# Minibinder variants against a YbaK/aminoacyl-tRNA synthetase-associated domain

The target is a YbaK/aminoacyl-tRNA synthetase-associated domain-containing protein from Actinomycetes.

Target sequence: METQNNTYRKLIQLLKYHRARYRIIDHEPEGVTAIASELRGHALAAAAKSIVVAVKQKSAAPAHVLAVVSGVDRVDFESIRRMYGGTRAYFAPVTTAEDLAGSVSGTVLPFTFTDQMELIVDHNLLTHEEIFFNAARLDRSLALDTVDYQKIANPRIESIAQSG

Starting binder sequence: DRERLERFLARMDWRRVGRIVGEVAASFYRWLARGKSDGVEQVIDSFADHVLGRLAEPSPEDTALVFEELKKFFRVFRDAAVRELRQ

Predicted complex (target, then binder):
Amino acid sequence: METQNNTYRKLIQLLKYHRARYRIIDHEPEGVTAIASELRGHALAAAAKSIVVAVKQKSAAPAHVLAVVSGVDRVDFESIRRMYGGTRAYFAPVTTAEDLAGSVSGTVLPFTFTDQMELIVDHNLLTHEEIFFNAARLDRSLALDTVDYQKIANPRIESIAQSG
Amino acid sequence: DRERLERFLARMDWRRVGRIVGEVAASFYRWLARGKSDGVEQVIDSFADHVLGRLAEPSPEDTALVFEELKKFFRVFRDAAVRELRQ
Repeated sequence: METQNNTYRKLIQLLKYHRARYRIIDHEPEGVTAIASELRGHALAAAAKSIVVAVKQKSAAPAHVLAVVSGVDRVDFESIRRMYGGTRAYFAPVTTAEDLAGSVSGTVLPFTFTDQMELIVDHNLLTHEEIFFNAARLDRSLALDTVDYQKIANPRIESIAQSG
Repeated sequence: DRERLERFLARMDWRRVGRIVGEVAASFYRWLARGKSDGVEQVIDSFADHVLGRLAEPSPEDTALVFEELKKFFRVFRDAAVRELRQ
């Protein structure tokens, strides 16, 4: 609760500082991407689905990636594994993911506020004029201009999605 | 591979699985109750992916197997829920 409020405030401060074009959308609590997209009134494809991925390495602690894909896709873990030269890529344990993201499952932002994970965004998501996501809260989402998102978040852009 | 699936299932915390699936099933039931049918497979994919992420730590191969099993579960749930809602 306290951590989610801090993460939301960091996001809003960042967006205001950069004068980003965004809209706030309040809705019933929902963490499932397809249902949240209906509540927000947009195509599922424009939803930014953020997943914390761990990449196991031979003789080091796992690396972490904040993987962002379209709501119609799933993360391609093999693609991420290859990028890092790891032995496996997988969903980070829930507690690790929530600690790194600063919010609970279903509300992870497509932004990092820590050096402990790399932000990687699938290129198909960025073809939409706006992206939509739960803003570190189950009951509040943002529609964010995609050009502004790219400028502010400055993600590594790759092909990391597979259709479900 | 059946052997990999059996090993994965033997390691699972079935109480935790039941809690996670139960928490999202009410949302799916309410969605079905609104009479929507367009894109139901995408909705099932989204529910299965959400549950899978909360289960944590499967290997990529286990992830794929579990994802398919979750989709089957939600399809069975959908059929039962629709029959119930028609009454």

All structures and binding effects described here, however reasonable they look, are computed rather than measured.

## The binder loop and nearby helices

Round 1 makes two mutations in the starting binder: P to V at position 58, in the loop between helices 3 and 4, and P to D at position 60, in helix 4. P58 grazes target Y90, and P60 rests against target R88. The pair is strongly disfavored by the calculation, so the starting design remains the parent, the best design so far. The variant has no reliable placement on the target. Proline restricts the backbone, and removing two may loosen this segment.

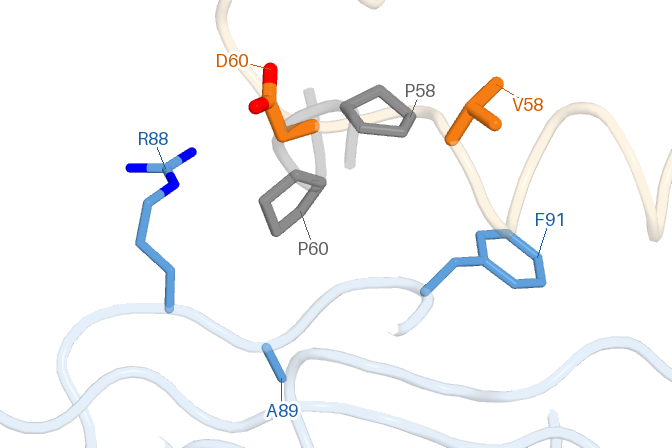
P to V at position 58 and P to D at position 60, overlaid on the parent's pose near target R88, A89 and F91, with old side chains gray, new ones orange and target residues blue. Throughout, dashed lines are the polar contacts of just the one model drawn; a bond that most other predictions lack is treated as absent in the text.

Round 2 changes R to P at position 16 in helix 2, where the arginine makes marginal contact with target V94. The predicted effect is strongly negative. No dependable complex emerges, plausibly because proline lacks the backbone NH needed for helical hydrogen bonding and distorts the helix.

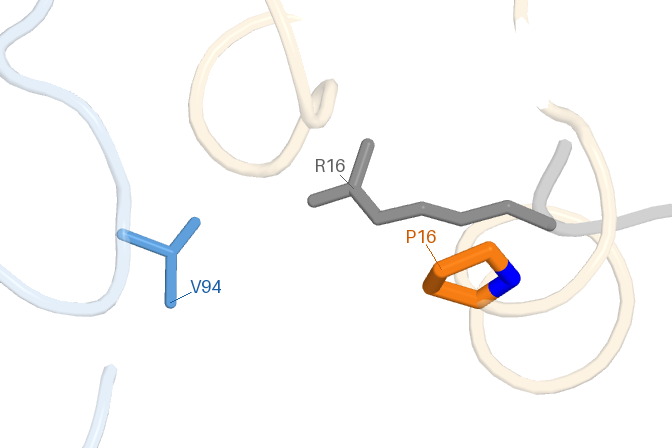
R to P at position 16, beside target V94.

In round 3 the mutation is H to V at position 50 in helix 3. The histidine lies against G31 and V32 in a target loop. This variant is a much poorer predicted binder, and its position on the target is uncertain. Valine is shorter, nonpolar and less suited to a helix, so it may fail to reproduce the fit of the ring against this loop.

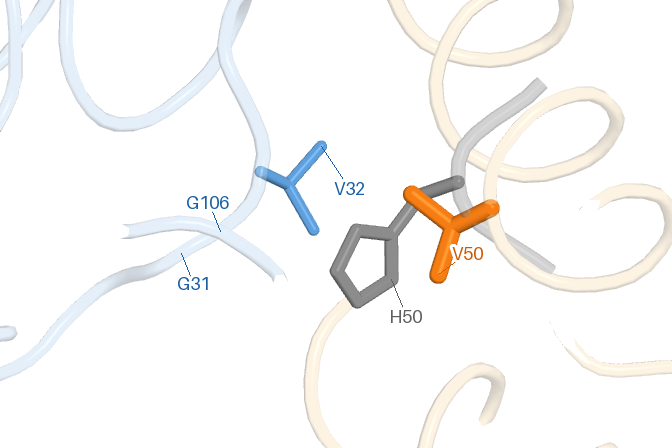
H to V at position 50, with target G31, V32 and G106.

Round 4 tests E to N at position 57, a binder loop residue that leans on target P93. The mutation is computed to be highly unfavorable, with no trustworthy bound arrangement to inspect. Asparagine has different backbone preferences and might reshape the loop, but the original contact does not explain so large an effect.

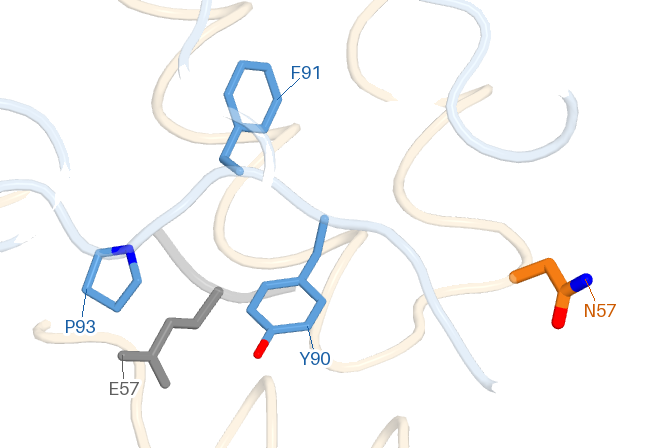
E to N at position 57, overlaid on the parent's pose near target Y90, F91 and P93.

Round 5 combines D to E at position 45 in helix 3 with F to R at position 67 in helix 4. D45 just reaches target G164, while F67 sits against target R74. The calculation strongly disfavors the combination and cannot place it with confidence. An arginine facing target R74 could be repelled where an aromatic ring fits comfortably, although neither mutation is tested alone.

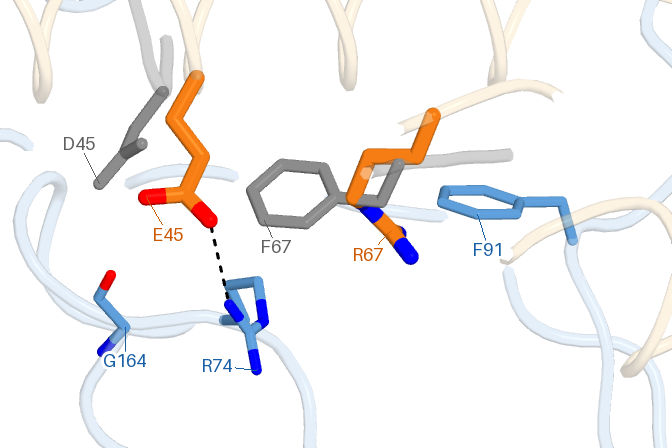
D to E at position 45 and F to R at position 67, with target R74, F91 and G164.

Round 6 takes P to V at position 58 by itself, replacing the proline that brushes target Y90. The predicted effect is large and negative, and the binding mode is unresolved. This mutation is thus enough to cause a setback like that of round 1, perhaps because the proline ring holds the loop in shape. The separate effect of aspartate at position 60 remains unknown.

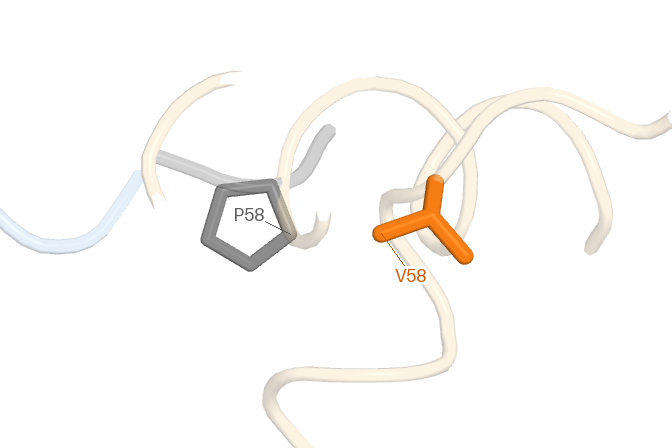
P to V at position 58, overlaid on the parent's pose, with no target residue near enough to draw.

Round 7 pairs D to G at position 49 in helix 3 with E to Q at position 57 in the loop. Binder D49 forms a salt bridge with target K49 and touches target R74, and E57 contacts target P93. The result is a far poorer predicted binder with no credible docking geometry. Glycine removes the negative charge facing two basic residues and may also destabilize the helix, but its share cannot be separated from that of the glutamine.

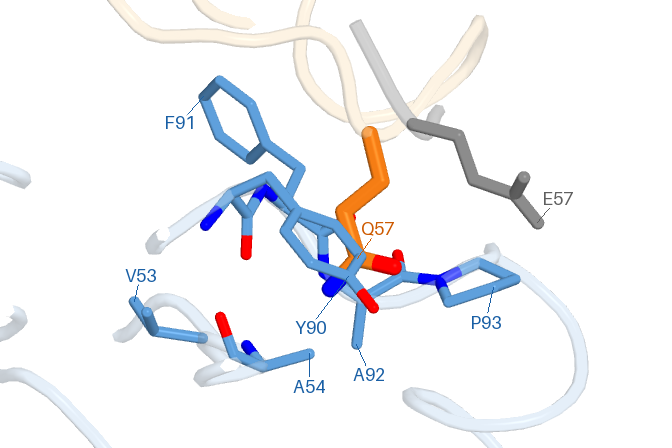
E to Q at position 57, overlaid on the parent's pose near target V53, A54, Y90, F91, A92 and P93.

## Helix 3 and its surroundings

Round 8 introduces G to F at position 53 in helix 3, where the glycine lightly touches target F91 and V94. The mutation is computed to be unfavorable, and the starting design is still the parent. The new ring settles against target F91 and S105, while binder R54 loses its packing against S105. A rigid, bulky ring may fit this space awkwardly despite the contacts it adds.

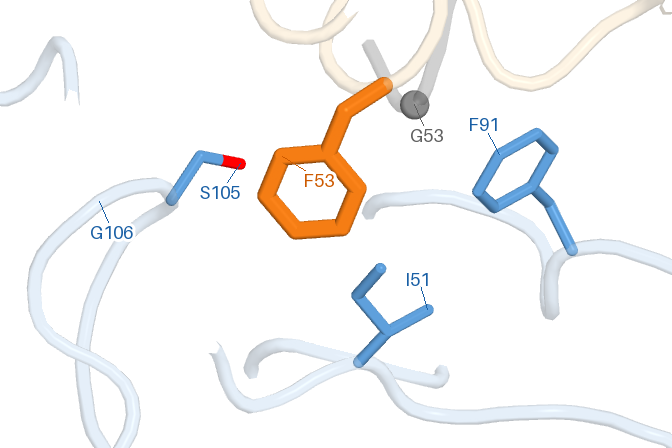
G to F at position 53, with target I51, F91, S105 and G106.

Round 9 makes D to W at position 49 and T to I at position 63. D49 pairs with target K49 and lies against target R74, whereas T63, in helix 4, only skims target F91. The variant is heavily disfavored by the calculation, and its contacts cannot be assigned. As in round 7, loss of the acidic side chain is a plausible cause, though the bulk of tryptophan or the second mutation could contribute.

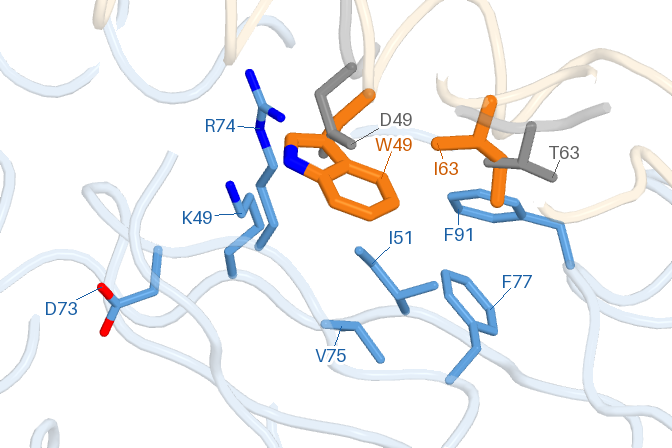
D to W at position 49 and T to I at position 63, with target K49, I51, R74 and F91 among the residues drawn.

In round 10 the change is D to L at position 45, whose aspartate has only a glancing contact with target G164. The predicted effect is strongly negative, and no convincing complex forms in the model. That faint contact offers little explanation, but a hydrophobic side chain may be poorly suited to the edge of the interface.

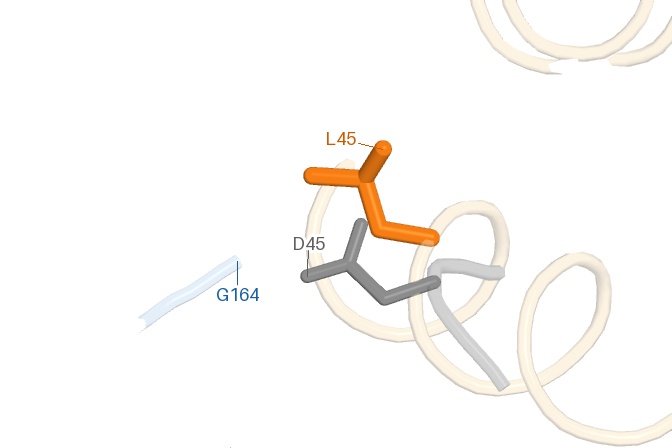
D to L at position 45, overlaid on the parent's pose beside target G164.

Round 11 alters adjacent loop residues, E to D at position 57 and P to M at position 58. In the parent, E57 meets target P93 and P58 grazes target Y90. Together the mutations are computed to be very unfavorable, leaving the binder's placement in doubt. This agrees with a structural role for P58, although the shorter acid at position 57 may also matter.

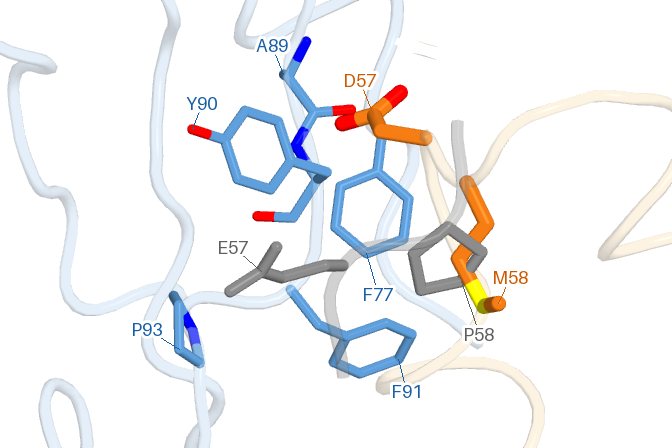
E to D at position 57 and P to M at position 58, overlaid on the parent's pose near target F77, A89, Y90, F91 and P93.

Round 12 joins V to W at position 24 in helix 2 with E to F at position 57. V24 is in slight contact with target V32, and E57 rests on target P93. This is a much poorer predicted binder, again without a reliable bound structure. Either large aromatic side chain could crowd the interface, and the round does not distinguish between them.

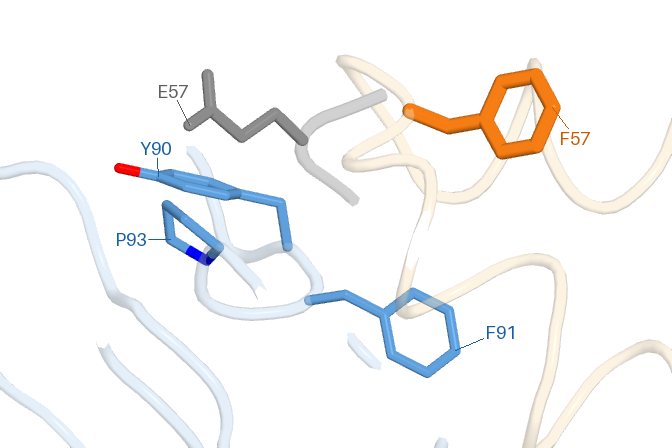
E to F at position 57, overlaid on the parent's pose near target Y90, F91 and P93.

## Along the target strand from R88 to F91

Round 13 changes S to D at position 59, a loop residue that only just touches target R88. The mutation is strongly favored by the calculation, and the variant becomes the parent. D59 itself still makes only marginal contact with R88, but the backbone of binder P58 gains a hydrogen bond to that arginine. The added negative charge may attract R88, or it may stabilize the start of helix 4 and so position the neighboring backbone.

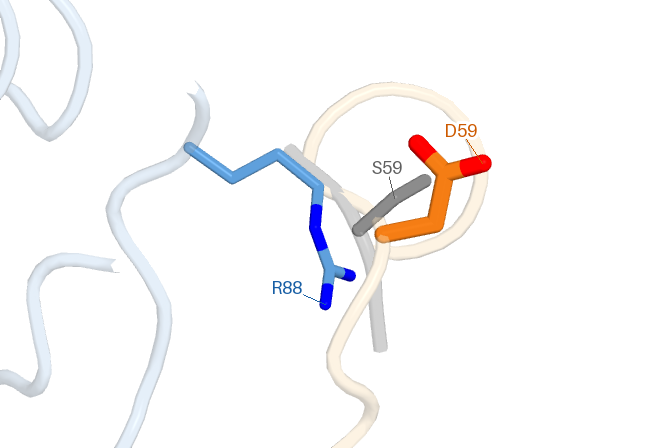
S to D at position 59, beside target R88.

Round 14 applies P to Q at position 58 to this parent, in which the proline lies against target Y90 and its backbone hydrogen-bonds to target R88. The predicted effect is sharply negative, and the mutation is dropped. No bound geometry can be trusted. Glutamine offers the same backbone carbonyl, which suggests that the shape and rigidity of proline are what count, consistent with the valine and methionine variants.

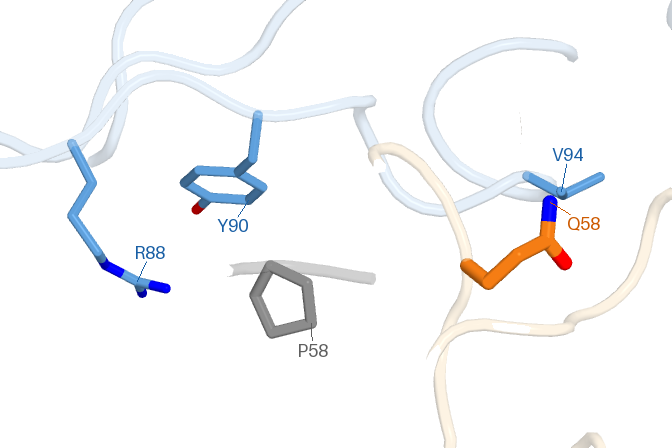
P to Q at position 58, overlaid on the parent's pose near target R88, Y90 and V94.

Round 15 combines G to M at position 53 with E to L at position 57. G53 skims target F91 and V94, and E57 in this parent only brushes target Y90. The variant is a better predicted binder, so both mutations join D59 in the parent. M53 nestles against target I51, F91 and S105, while L57 keeps just the faint Y90 contact. Binder T63 now packs against target F91, and binder R54 loses its packing with target S105, as it does in round 8.

Flexible methionine may fill this largely hydrophobic site more comfortably than phenylalanine, reaching target I51 as well. The comparison is imperfect, since the parents differ and neither new mutation is isolated. The result does show that glutamate at position 57 is dispensable in this background.

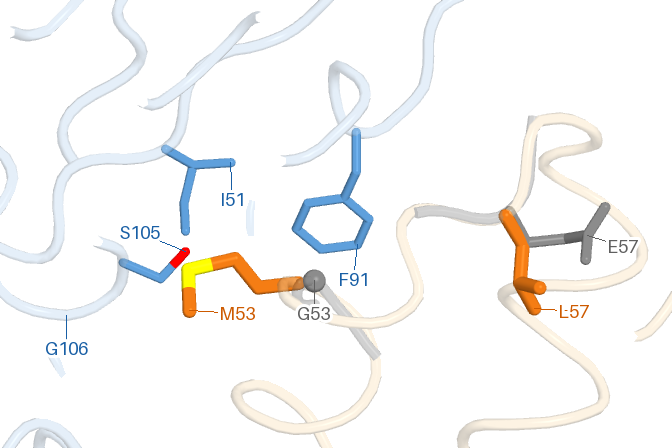
G to M at position 53 and E to L at position 57, with target I51, F91, S105 and G106.

Round 16 makes R to L at position 54 in helix 3 and P to Q at position 60. R54 lightly contacts target V94 and S105, and P60 sits against target R88. The predicted effect is about neutral, and the parent is retained. L54 keeps the same light contacts, while Q60 lies against target F77 and A89 and hydrogen-bonds to the A89 backbone. Binder H50 also gains contact with target G31. These additions may simply offset the loss of the proline and its packing against R88.

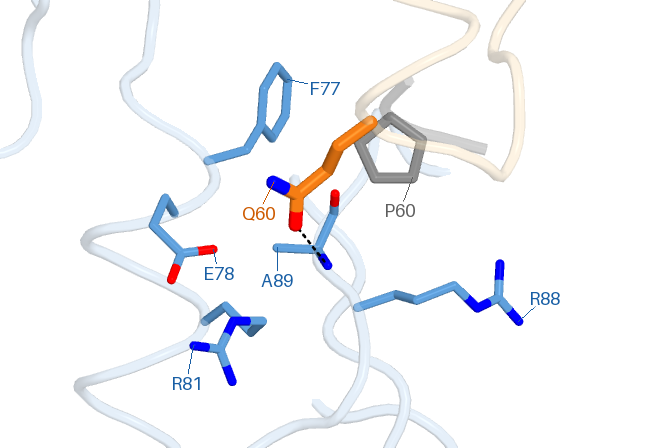
P to Q at position 60, with target F77, E78, R81, R88 and A89.

## Helical positions facing target R74 and I35

Round 17 tests F to Y at position 67, where the phenylalanine contacts target R74 and G164. Computed binding is essentially unchanged, so the parent keeps F67. The tyrosine still lies against R74 but no longer against G164. Both rings can probably interact with the arginine in a similar way, and the hydroxyl brings no evident benefit.

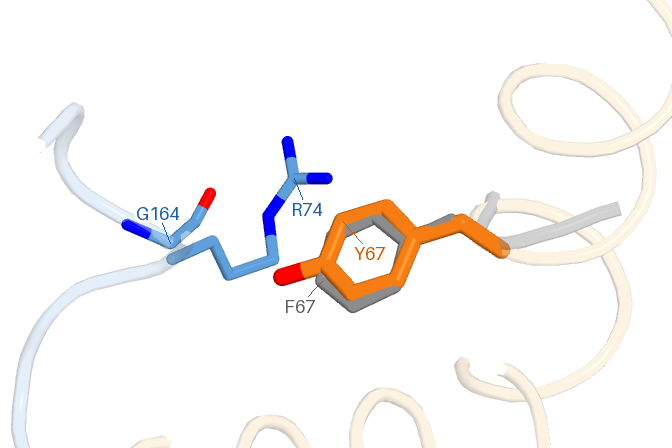
F to Y at position 67, with target R74 and G164.

Round 18 introduces F to L at position 47 in helix 3, where the ring presses against target V32 and I35. The mutation is computed to be favorable and is carried forward. L47 keeps only the I35 contact, and binder V24 now packs against target V32. Binder R34 gains a salt bridge with target E28, and binder H50 a hydrogen bond to the backbone of target G31, while binder W31 loses its hydrogen bond to target E38. The smaller hydrophobic side chain may let helices 2 and 3 settle closer to this target loop.

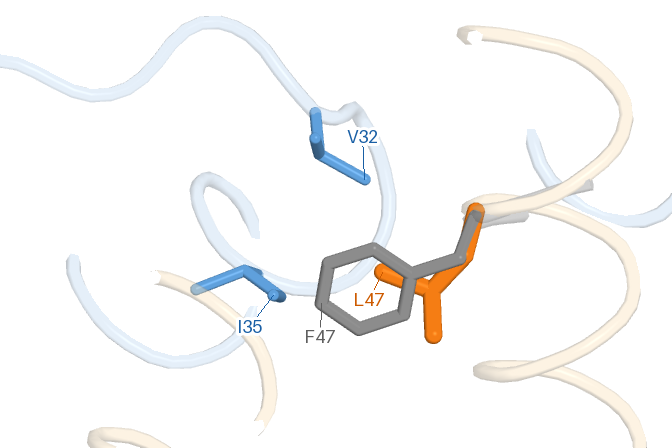
F to L at position 47, with target V32 and I35.

## The interface as a whole

The best design overall comes from round 18 and carries F to L at position 47, G to M at position 53, E to L at position 57 and S to D at position 59. It is a far better predicted binder than the starting design, and its interface is modelled with confidence.

Final binder sequence: DRERLERFLARMDWRRVGRIVGEVAASFYRWLARGKSDGVEQVIDSLADHVLMRLALPDPEDTALVFEELKKFFRVFRDAAVRELRQ

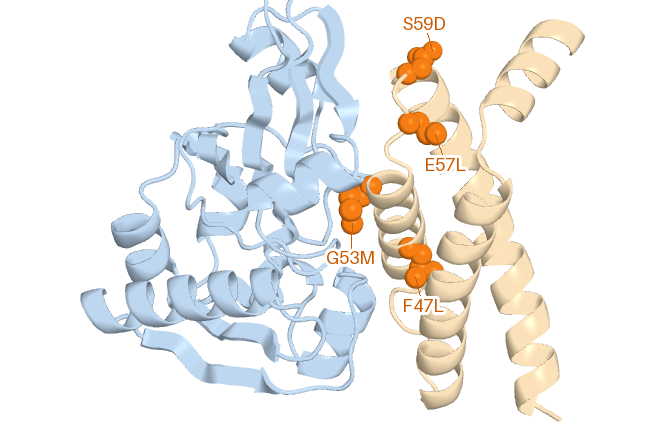
The whole final complex, with the target pale blue, the binder pale orange and the side chains that differ from the start as orange spheres.

The predictions favor a binder that covers two hydrophobic areas with well-fitted side chains. Binder V24, W31, V43 and L47 cover target V32, A34 and I35, with leucine preferred to phenylalanine at position 47. Binder L52, M53, A56 and T63 surround target F91, where a flexible methionine appears to suit position 53.

Polar contacts frame these areas. Binder R34 and K36 supply positive charges for target E38, and R34 also reaches target E28. Binder S27 hydrogen-bonds to target E30, while binder S46 and H50 bond to the target backbone. The basic target residues K49 and R74 are met by acidic D49, and R74 also by an aromatic ring at binder position 67, either phenylalanine or tyrosine. Near target R88, the calculation favors proline at binder position 58 followed by aspartate.

The predictions argue against replacing P58, and against proline at position 16, leucine at 45, valine at 50, phenylalanine at 53 or asparagine at 57. Removing the acid at position 49 or placing arginine at 67 also looks risky, although that evidence comes only from paired mutations.